Substitutions in a designed minibinder against the FBA_2 domain-containing protein of Caenorhabditis tropicalis

The target is an FBA_2 domain-containing protein from Caenorhabditis tropicalis, possibly a single domain of it.

Target sequence: MDPERISLSDINWPDQDLNVFLRSWQEGKTNRNLKLADLRTNSERDVKEVLKGCGGRLMDPRNTKFKFRDSNKWIYGGIHIRRKDGRLAVIQNNGFYYFDENQVVSRRQVEEYVDRWRKWNSEERSNTWYGEMFIVYIF

Starting binder sequence: NESDDDGGLRLIATFEFPDGLKLLFFLYNDNDDRYRVYIFAVDPDGNKELVNVYVFRASSSSSSSSRSRRVIFIFFDLAPEIYREYRRR

Predicted structure:
Amino acid sequence: MDPERISLSDINWPDQDLNVFLRSWQEGKTNRNLKLADLRTNSERDVKEVLKGCGGRLMDPRNTKFKFRDSNKWIYGGIHIRRKDGRLAVIQNNGFYYFDENQVVSRRQVEEYVDRWRKWNSEERSNTWYGEMFIVYIF
Amino acid sequence: NESDDDGGLRLIATFEFPDGLKLLFFLYNDNDDRYRVYIFAVDPDGNKELVNVYVFRASSSSSSSSRSRRVIFIFFDLAPEIYREYRRR
Repeated sequence: MDPERISLSDINWPDQDLNVFLRSWQEGKTNRNLKLADLRTNSERDVKEVLKGCGGRLMDPRNTKFKFRDSNKWIYGGIHIRRKDGRLAVIQNNGFYYFDENQVVSRRQVEEYVDRWRKWNSEERSNTWYGEMFIVYIF
Repeated sequence: NESDDDGGLRLIATFEFPDGLKLLFFLYNDNDDRYRVYIFAVDPDGNKELVNVYVFRASSSSSSSSRSRRVIFIFFDLAPEIYREYRRR
């Protein structure tokens, strides 16, 4: 039986190991019952490298929200990836903010999205998006 | 009270299974280039049992990336196996 919730903290795992975790899940090889993963590293990771090959799309929080399972949490925006069977996972960085269904997306959140969108689509190394917390919500 | 024993033992992974069982992985840094991982099973009632201990040693022939990848595979392979063994009892 595979676990449904995983929490990893203060791990000295490079981008490639986090990537393997995500890619293995996408291929249905591991963590088939997974509902939530809280992955925290001991130092910054290149978000684009962590998600390399995952087919991720960075979504706009102003027009994208999903209710997370039977919880009171609504997940706005984030990086959307899909398992081979079509199951959605949404990855968020930089902390946990619980949002209700009618959350007004703040100016700060919009500015963060715009900055991350630029970095996500840039090939210039000076425009690297770094993260230390990868929260994976599986719908 | 401040305790070096408690300060050296760090929760680094939690695996929760659908039936409510949790496996908790604690890292303990020895004074040498050696680390231990203590694994506890916690049932839904909160009863804890130490079910495994693994010892890791640094190898001068191993890259940091290679060691990290091996540790990830070890935890993900171990957790379902330890769960199955625990439930066989």

Every structure described here is a computed model, and each judgement of binding was drawn from those models and how their interfaces scored, not from an experiment.

The first mutant carried two substitutions in the binder's first strand, I12N and F17V. It ranked far worse than the starting design, which remained the working design. Ile12 had paired backbone to backbone with the target's Ser9, while Phe17 had packed on the target's Met1, Asp2 and Pro3. The model no longer placed either new residue reliably. Val17 offers a smaller greasy surface than Phe, and Asn12 is polar where Ile was not; either change, or both, may have contributed.

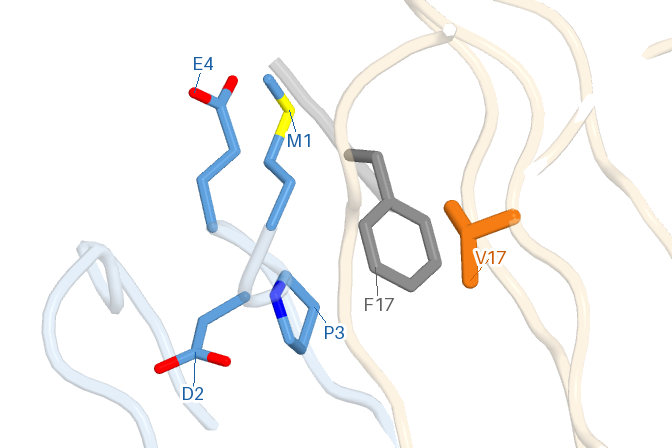
Close-up of F17V laid onto the earlier design's pose, with the old side chain in gray, the new one in orange and the target's Met1, Asp2, Pro3 and Glu4 in blue. Dashes in these pictures mark polar contacts in a single prediction; only those that persist from model to model count as bonds in the text.

The next mutant joined L11V to F17A, again in the first strand. By the model it was far less likely to bind, and the working design did not change. Leu11 had made only light contact with the target's Ser9, whereas Phe17 held the packing on Met1, Asp2 and Pro3. Neither replacement had a dependable modelled position. Ala lacks an aromatic ring and nearly all of Phe's bulk, which probably hurt, though the pair was not tested separately.

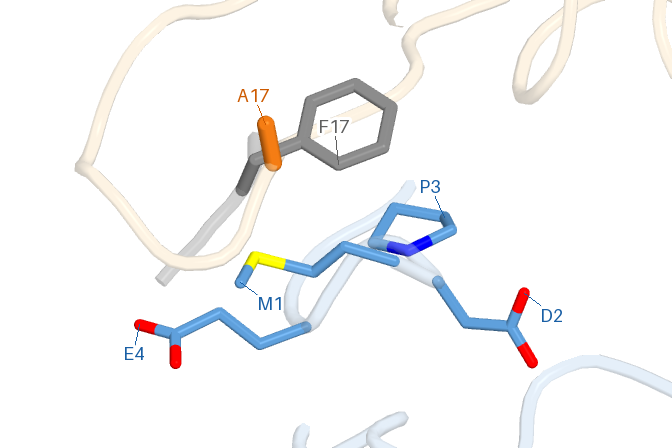
Close-up of F17A laid onto the earlier design's pose, with the target's Met1, Asp2, Pro3 and Glu4.

F17Y was then tried alone. This mutant scored above the working design and replaced it, so Tyr17 was carried forward. Tyr17 packed on the same three target residues as Phe17 had: Met1, Asp2 and Pro3. The listed contacts therefore do not account for the gain. One inference is that Tyr keeps the aromatic ring while its hydroxyl suits a partly polar surface.

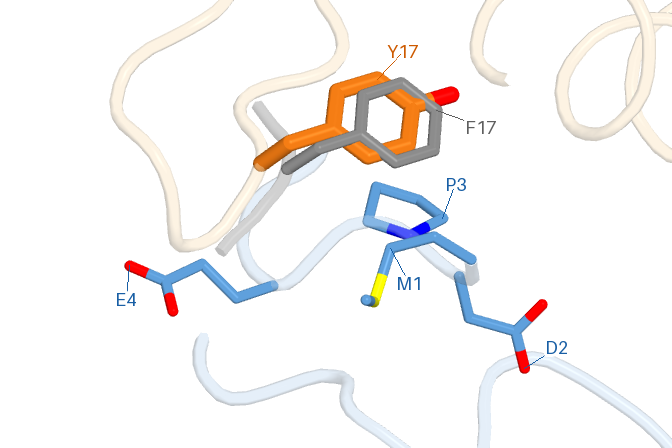
Close-up of F17Y, with the target's Met1, Asp2, Pro3 and Glu4.

Four substitutions came together in the following mutant: T14K and Y17V in the first strand, and R69K and P80F in the helix. It ranked far worse, and Tyr17 stayed in the working design. Before the change, Thr14 paired through its backbone with the target's Ser7, Tyr17 packed on Met1, Asp2 and Pro3, Arg69 formed a salt bridge with Asp17, and Pro80 lay lightly against Met1. None of the four new residues was placed with confidence. Losing the ring at position 17 is a plausible cause, but the other three changes cannot be excluded.

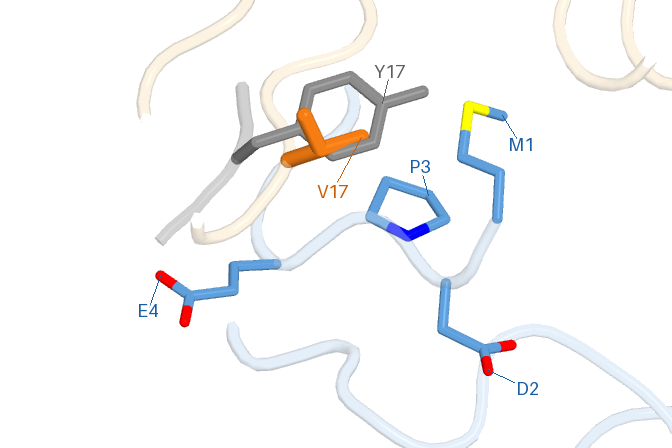
Close-up of Y17V, with the target's Met1, Asp2, Pro3 and Glu4.

Y17W tested a larger aromatic residue by itself. The mutant scored below the working design, which kept Tyr17. Trp17 still packed on Met1, Asp2 and Pro3, and its side chain even gained a modelled hydrogen bond to the backbone of Met1. An extra contact did not mean a better rank here; perhaps the bulkier side chain fits this site less well.

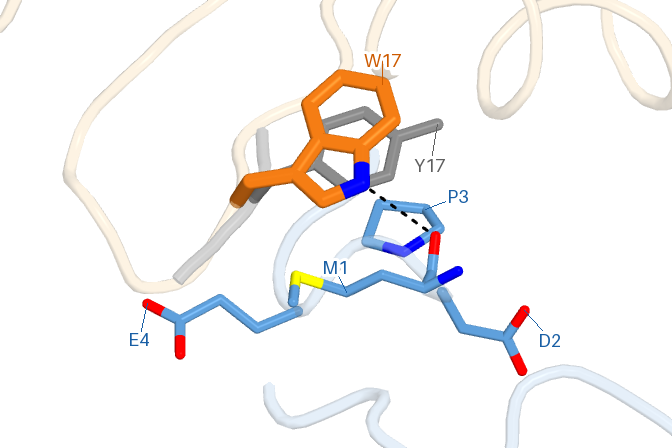
Close-up of Y17W, with the target's Met1, Asp2, Pro3 and Glu4.

The next mutant paired A13K in the first strand with F76L in the helix. It was far less likely to bind, by the model, and was not adopted. Ala13 had touched the target's Ser7 and Leu8 only lightly, while Phe76 had packed on Ile6, Trp13 and Phe21. The model settled on no position for either new residue. Leu is greasy but has no aromatic ring, which may matter beside Trp13 and Phe21, though the added charge at position 13 is an equally open explanation.

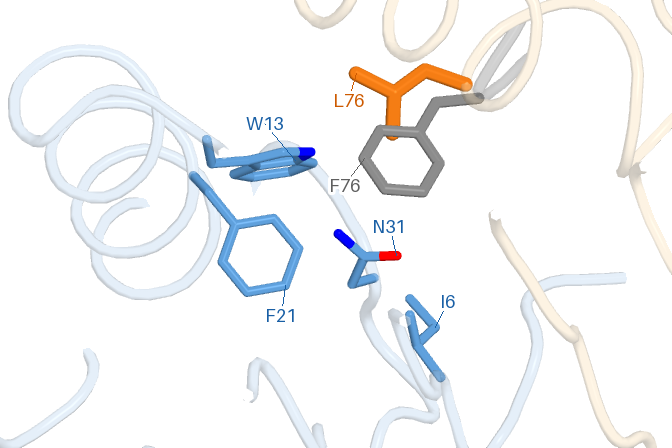
Close-up of F76L laid onto the earlier design's pose, with the target's Ile6, Trp13, Phe21 and Asn31.

L11K, a single substitution in the first strand, ranked about level with the working design, so Leu11 was kept. Leu11 had used its backbone to hydrogen-bond with the target's Ser9; with Lys11 only a light contact remained there. Since the original bond did not depend on the side chain, it is reasonable to infer that the side chain's character counts for little at this position.

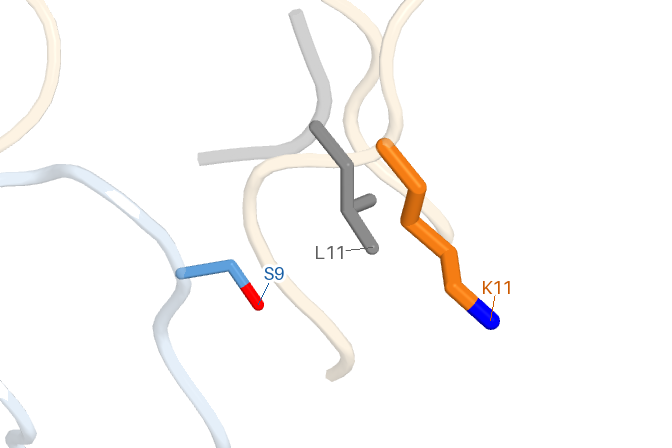
Close-up of L11K, with the target's Ser9.

At the start of the binder's helix, S68Y was tried alone. The result was a near tie, and Ser68 stayed. Ser68 had only brushed the target's Ile11, Asn12 and Trp13, while Tyr68 packed on Ile11 and Asn12. The larger side chain gained surface, but the added packing brought no clear predicted benefit.

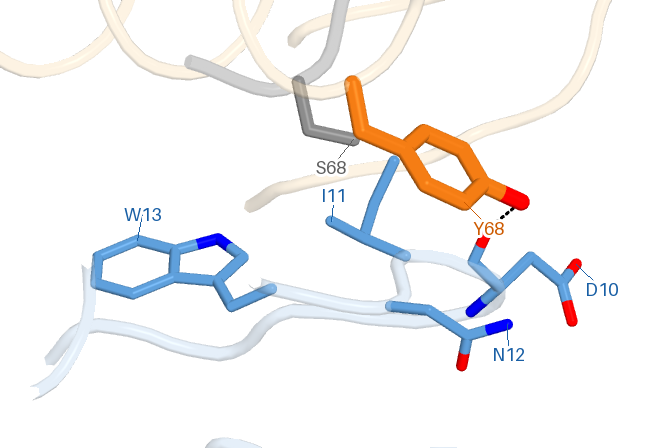
Close-up of S68Y, with the target's Asp10, Ile11, Asn12 and Trp13.

S68Y returned in the next mutant, now with I72L one turn further along the helix. Again the rank hardly moved, and neither substitution was carried forward. Tyr68 packed on Ile11, Asn12, Trp13 and Pro14 and hydrogen-bonded to the backbone of Asn12. Ile72 had packed on Trp13; Leu72 did so too and also reached Asp17. Ile and Leu are similar in size and greasiness, so a small effect at position 72 is unsurprising.

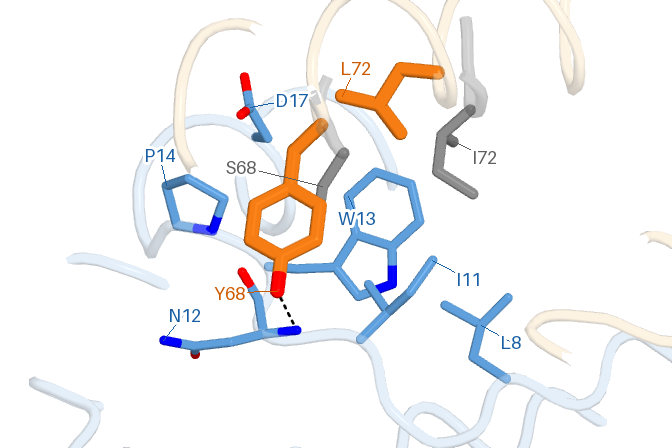
Close-up of S68Y and I72L, with the target's Leu8, Ile11, Asn12, Trp13, Pro14 and Asp17.

E16L, in the first strand, and P18Y, in the loop after it, were made together. This mutant ranked far worse and was set aside. Glu16 had paired through its backbone with the target's Glu4 and Arg5, and its side chain had formed a salt bridge with Arg5. Pro18 had packed on Met1 and Glu4. Neither new residue had a reliable modelled position. Leu carries no charge to balance Arg5, a likely part of the loss, although P18Y may have contributed.

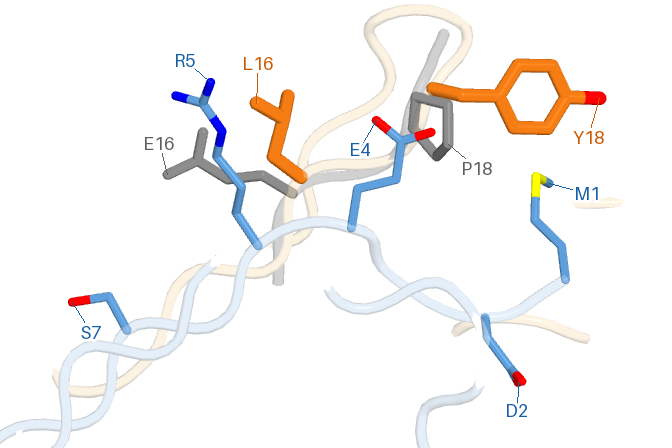
Close-up of E16L and P18Y, with the target's Met1, Asp2, Glu4, Arg5 and Ser7.

The next mutant combined S60A, in a loop, with S68E, at the start of the helix. It scored above the working design, and both substitutions were carried forward. Residue 60 had no lasting contact with the target before or after. Ser68 had only grazed Ile11, Asn12 and Trp13, whereas Glu68 packed on Ile11 and Asn12. Glu's longer, charged side chain may suit this polar edge, but S60A was not separated from it.

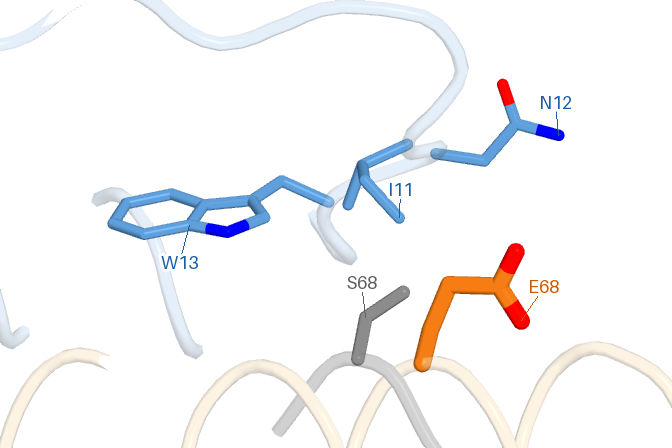
Close-up of S68E, with the target's Ile11, Asn12 and Trp13.

F15N, in the first strand, was joined to R69E, in the helix. The mutant was far less likely to bind, by the model, and the working design stood. Phe15 had packed on the target's Pro3 and Ile6; Asn15 kept only Pro3. The salt bridge between Arg69 and Asp17 disappeared, as expected when an acid replaces a base opposite another acid. The binder's Phe75 newly packed on Ile6, without rescuing the rank. Both losses are plausible causes.

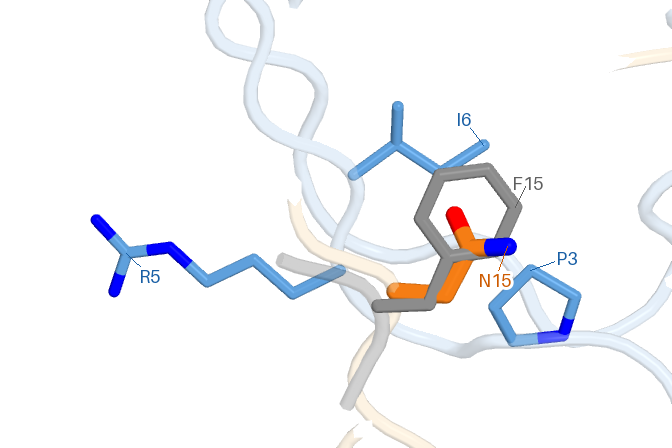
Close-up of F15N, with the target's Pro3, Arg5 and Ile6.

I12V in the first strand came with D77A in the helix. This mutant ranked better, and both substitutions entered the working design. Val12 kept the backbone pairing with Ser9 and the packing on Ile11, and added packing on Asp10. Residue 77 had no lasting target contact in either form. Elsewhere, Glu68 gained a hydrogen bond to the backbone of Asn12. Val, like Ile, is a greasy residue well suited to strands, but the gain cannot be assigned to either substitution.

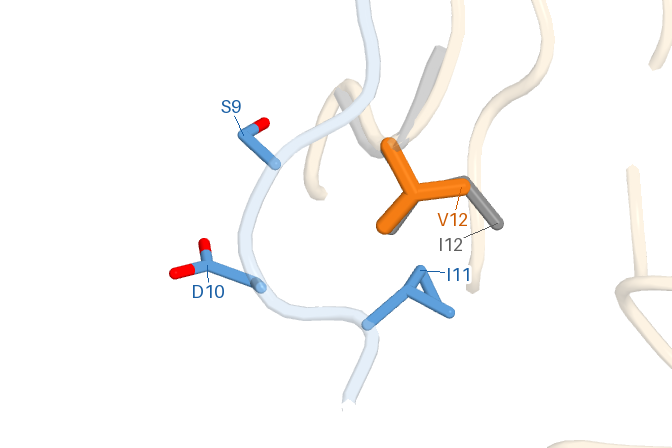
Close-up of I12V, with the target's Ser9, Asp10 and Ile11.

Four substitutions made up the following mutant: E16D in the first strand, and E68D, R69E and I72V in the helix. It scored below the working design, and none was kept. Asp16 retained the backbone pairing with Glu4 and Arg5 and the packing on Arg5; Asp68 retained its contacts with Ile11 and Asn12; Val72 still packed on Trp13. The one listed loss was the salt bridge from Arg69 to Asp17, where Glu69 would put like charges together. That is the clearest suspect, not an isolated cause.

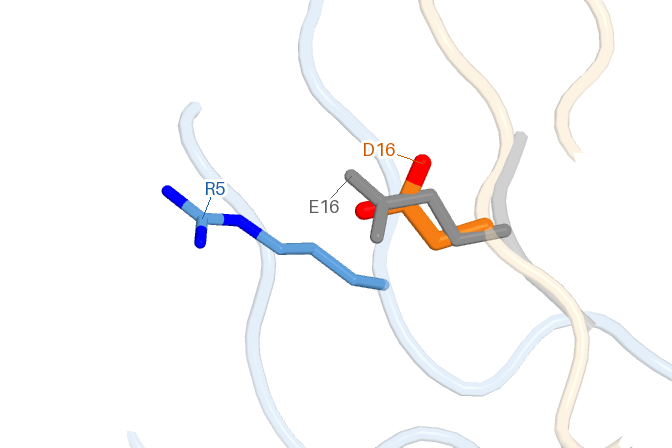
Close-up of E16D, with the target's Arg5.

Y17H and R69K were tested together. The mutant ranked far worse, leaving Tyr17 and Arg69 in place. Tyr17 had packed on Met1, Asp2 and Pro3, and Arg69 had formed its salt bridge with Asp17. The model placed neither new residue confidently. His is a smaller, more polar ring than Tyr, which may weaken the packing; Lys keeps the positive charge, so charge alone does not explain the result.

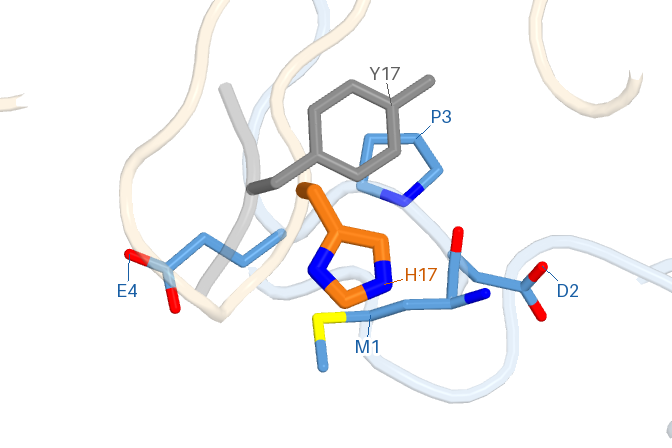
Close-up of Y17H laid onto the earlier design's pose, with the target's Met1, Asp2, Pro3 and Glu4.

The next mutant carried L9A and D33T in loops, N52D in the fourth strand and F73N in the helix. It ranked better, and all four substitutions were carried forward. None of these positions had a lasting contact with the target before or after. Elsewhere, Arg69 added packing on Asp17, while Arg10 lost a salt bridge with Asp10. These mixed shifts do not explain the improvement, and its source among the four remains unknown.

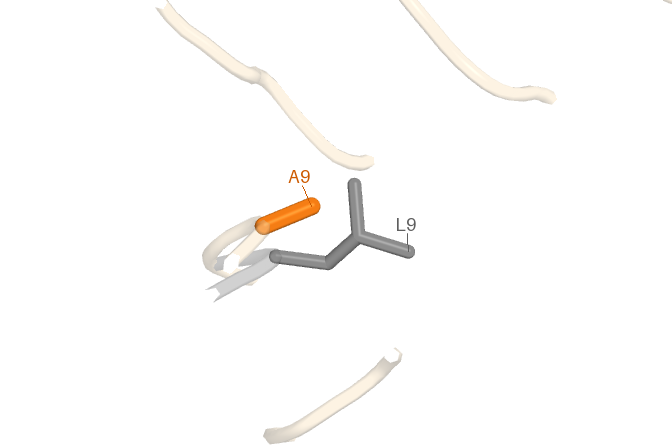
Close-up of L9A, where no target residue is close enough to be drawn.

E68L, R69L, Y83R and R87N, all in the helix, were made at once. This mutant was far less likely to bind, by the model, and none was adopted. Leu68 kept packing on Ile11 but lost Asn12, including the hydrogen bond to its backbone. Leu69 still packed on Asp17 but lost Pro14 and the salt bridge. Arg83 only grazed Met1, where Tyr83 had packed, and residue 87 lost a light touch there. Contacts from Arg10 to the backbone of Asp10 and from Val71 to Ile11 also vanished. Replacing charged residues with greasy ones beside Asn12 and Asp17 probably hurt, though four changes share the blame.

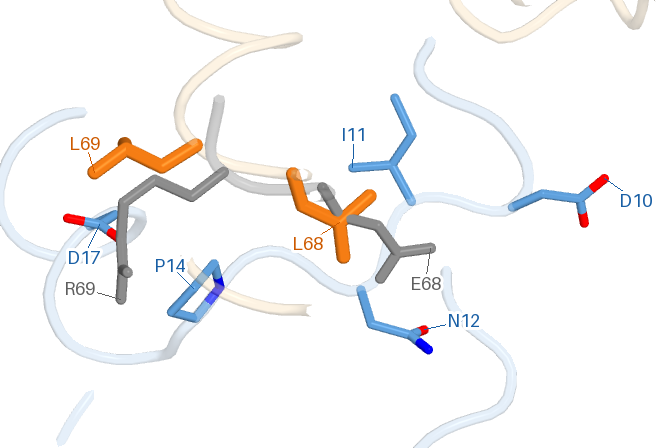
Close-up of E68L and R69L, with the target's Asp10, Ile11, Asn12, Pro14 and Asp17.

F76M was combined with Y83F, both in the helix. The mutant ranked far worse, and the working design was unchanged. Phe76 had packed on Ile6, Trp13 and Phe21; Met76 kept Trp13 and Phe21 but lost Ile6. Phe83 still packed on Met1, as Tyr83 had. Met's lack of an aromatic ring may explain part of the drop, but the loss of Tyr83's hydroxyl could also matter.

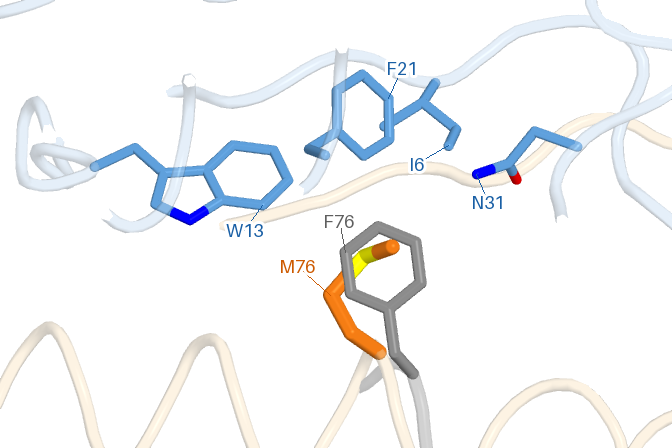
Close-up of F76M, with the target's Ile6, Trp13, Phe21 and Asn31.

The best design overall is therefore the working design that carries Y17, A60, E68, V12, A77, A9, T33, D52 and N73. It ranked far better than the starting design.

Final binder sequence: NESDDDGGARLVATFEYPDGLKLLFFLYNDNDTRYRVYIFAVDPDGNKELVDVYVFRASASSSSSSRERRVINIFFALAPEIYREYRRR

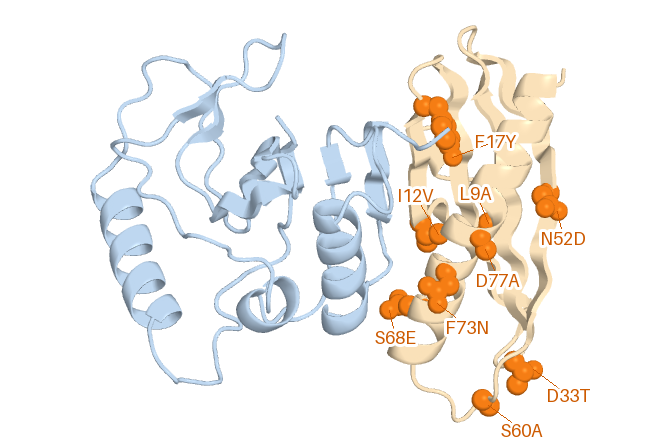
The whole final complex, with the target in pale blue, the binder in pale orange and the side chains that differ from the start as orange spheres.

For this target, the predictions favor a binder strand that pairs with the target's Glu4 to Ser9 and a helix that covers Ile6, Ile11, Trp13, Asp17 and Phe21. Position 17 wants an aromatic residue, with Tyr ranking above both Phe and Trp in single substitutions; Val, Ala and His appeared only in combinations that ranked far worse. Phe15 and Phe76 are best kept as large aromatics, since every mutant that replaced either one fell far behind, always with another change present. Position 12 accepts a greasy, strand-friendly Val or Ile. Position 11 tolerated Lys.

Charge should answer charge. Arg69 faces Asp17, and all the mutants that changed it, to Lys, Glu or Leu, ranked lower, though never alone. Glu16 faces Arg5, and Leu there belonged to a failing pair. Glu68 suits the edge near Asn12, with its share of the gain still unproven; Tyr there made little difference. Pro18 and Tyr83, both beside Met1, are prudent to keep, though their own effects were never isolated. What to avoid, on these predictions, is trimming the aromatics, placing an acid opposite Asp17, or assuming that one more contact means a better design.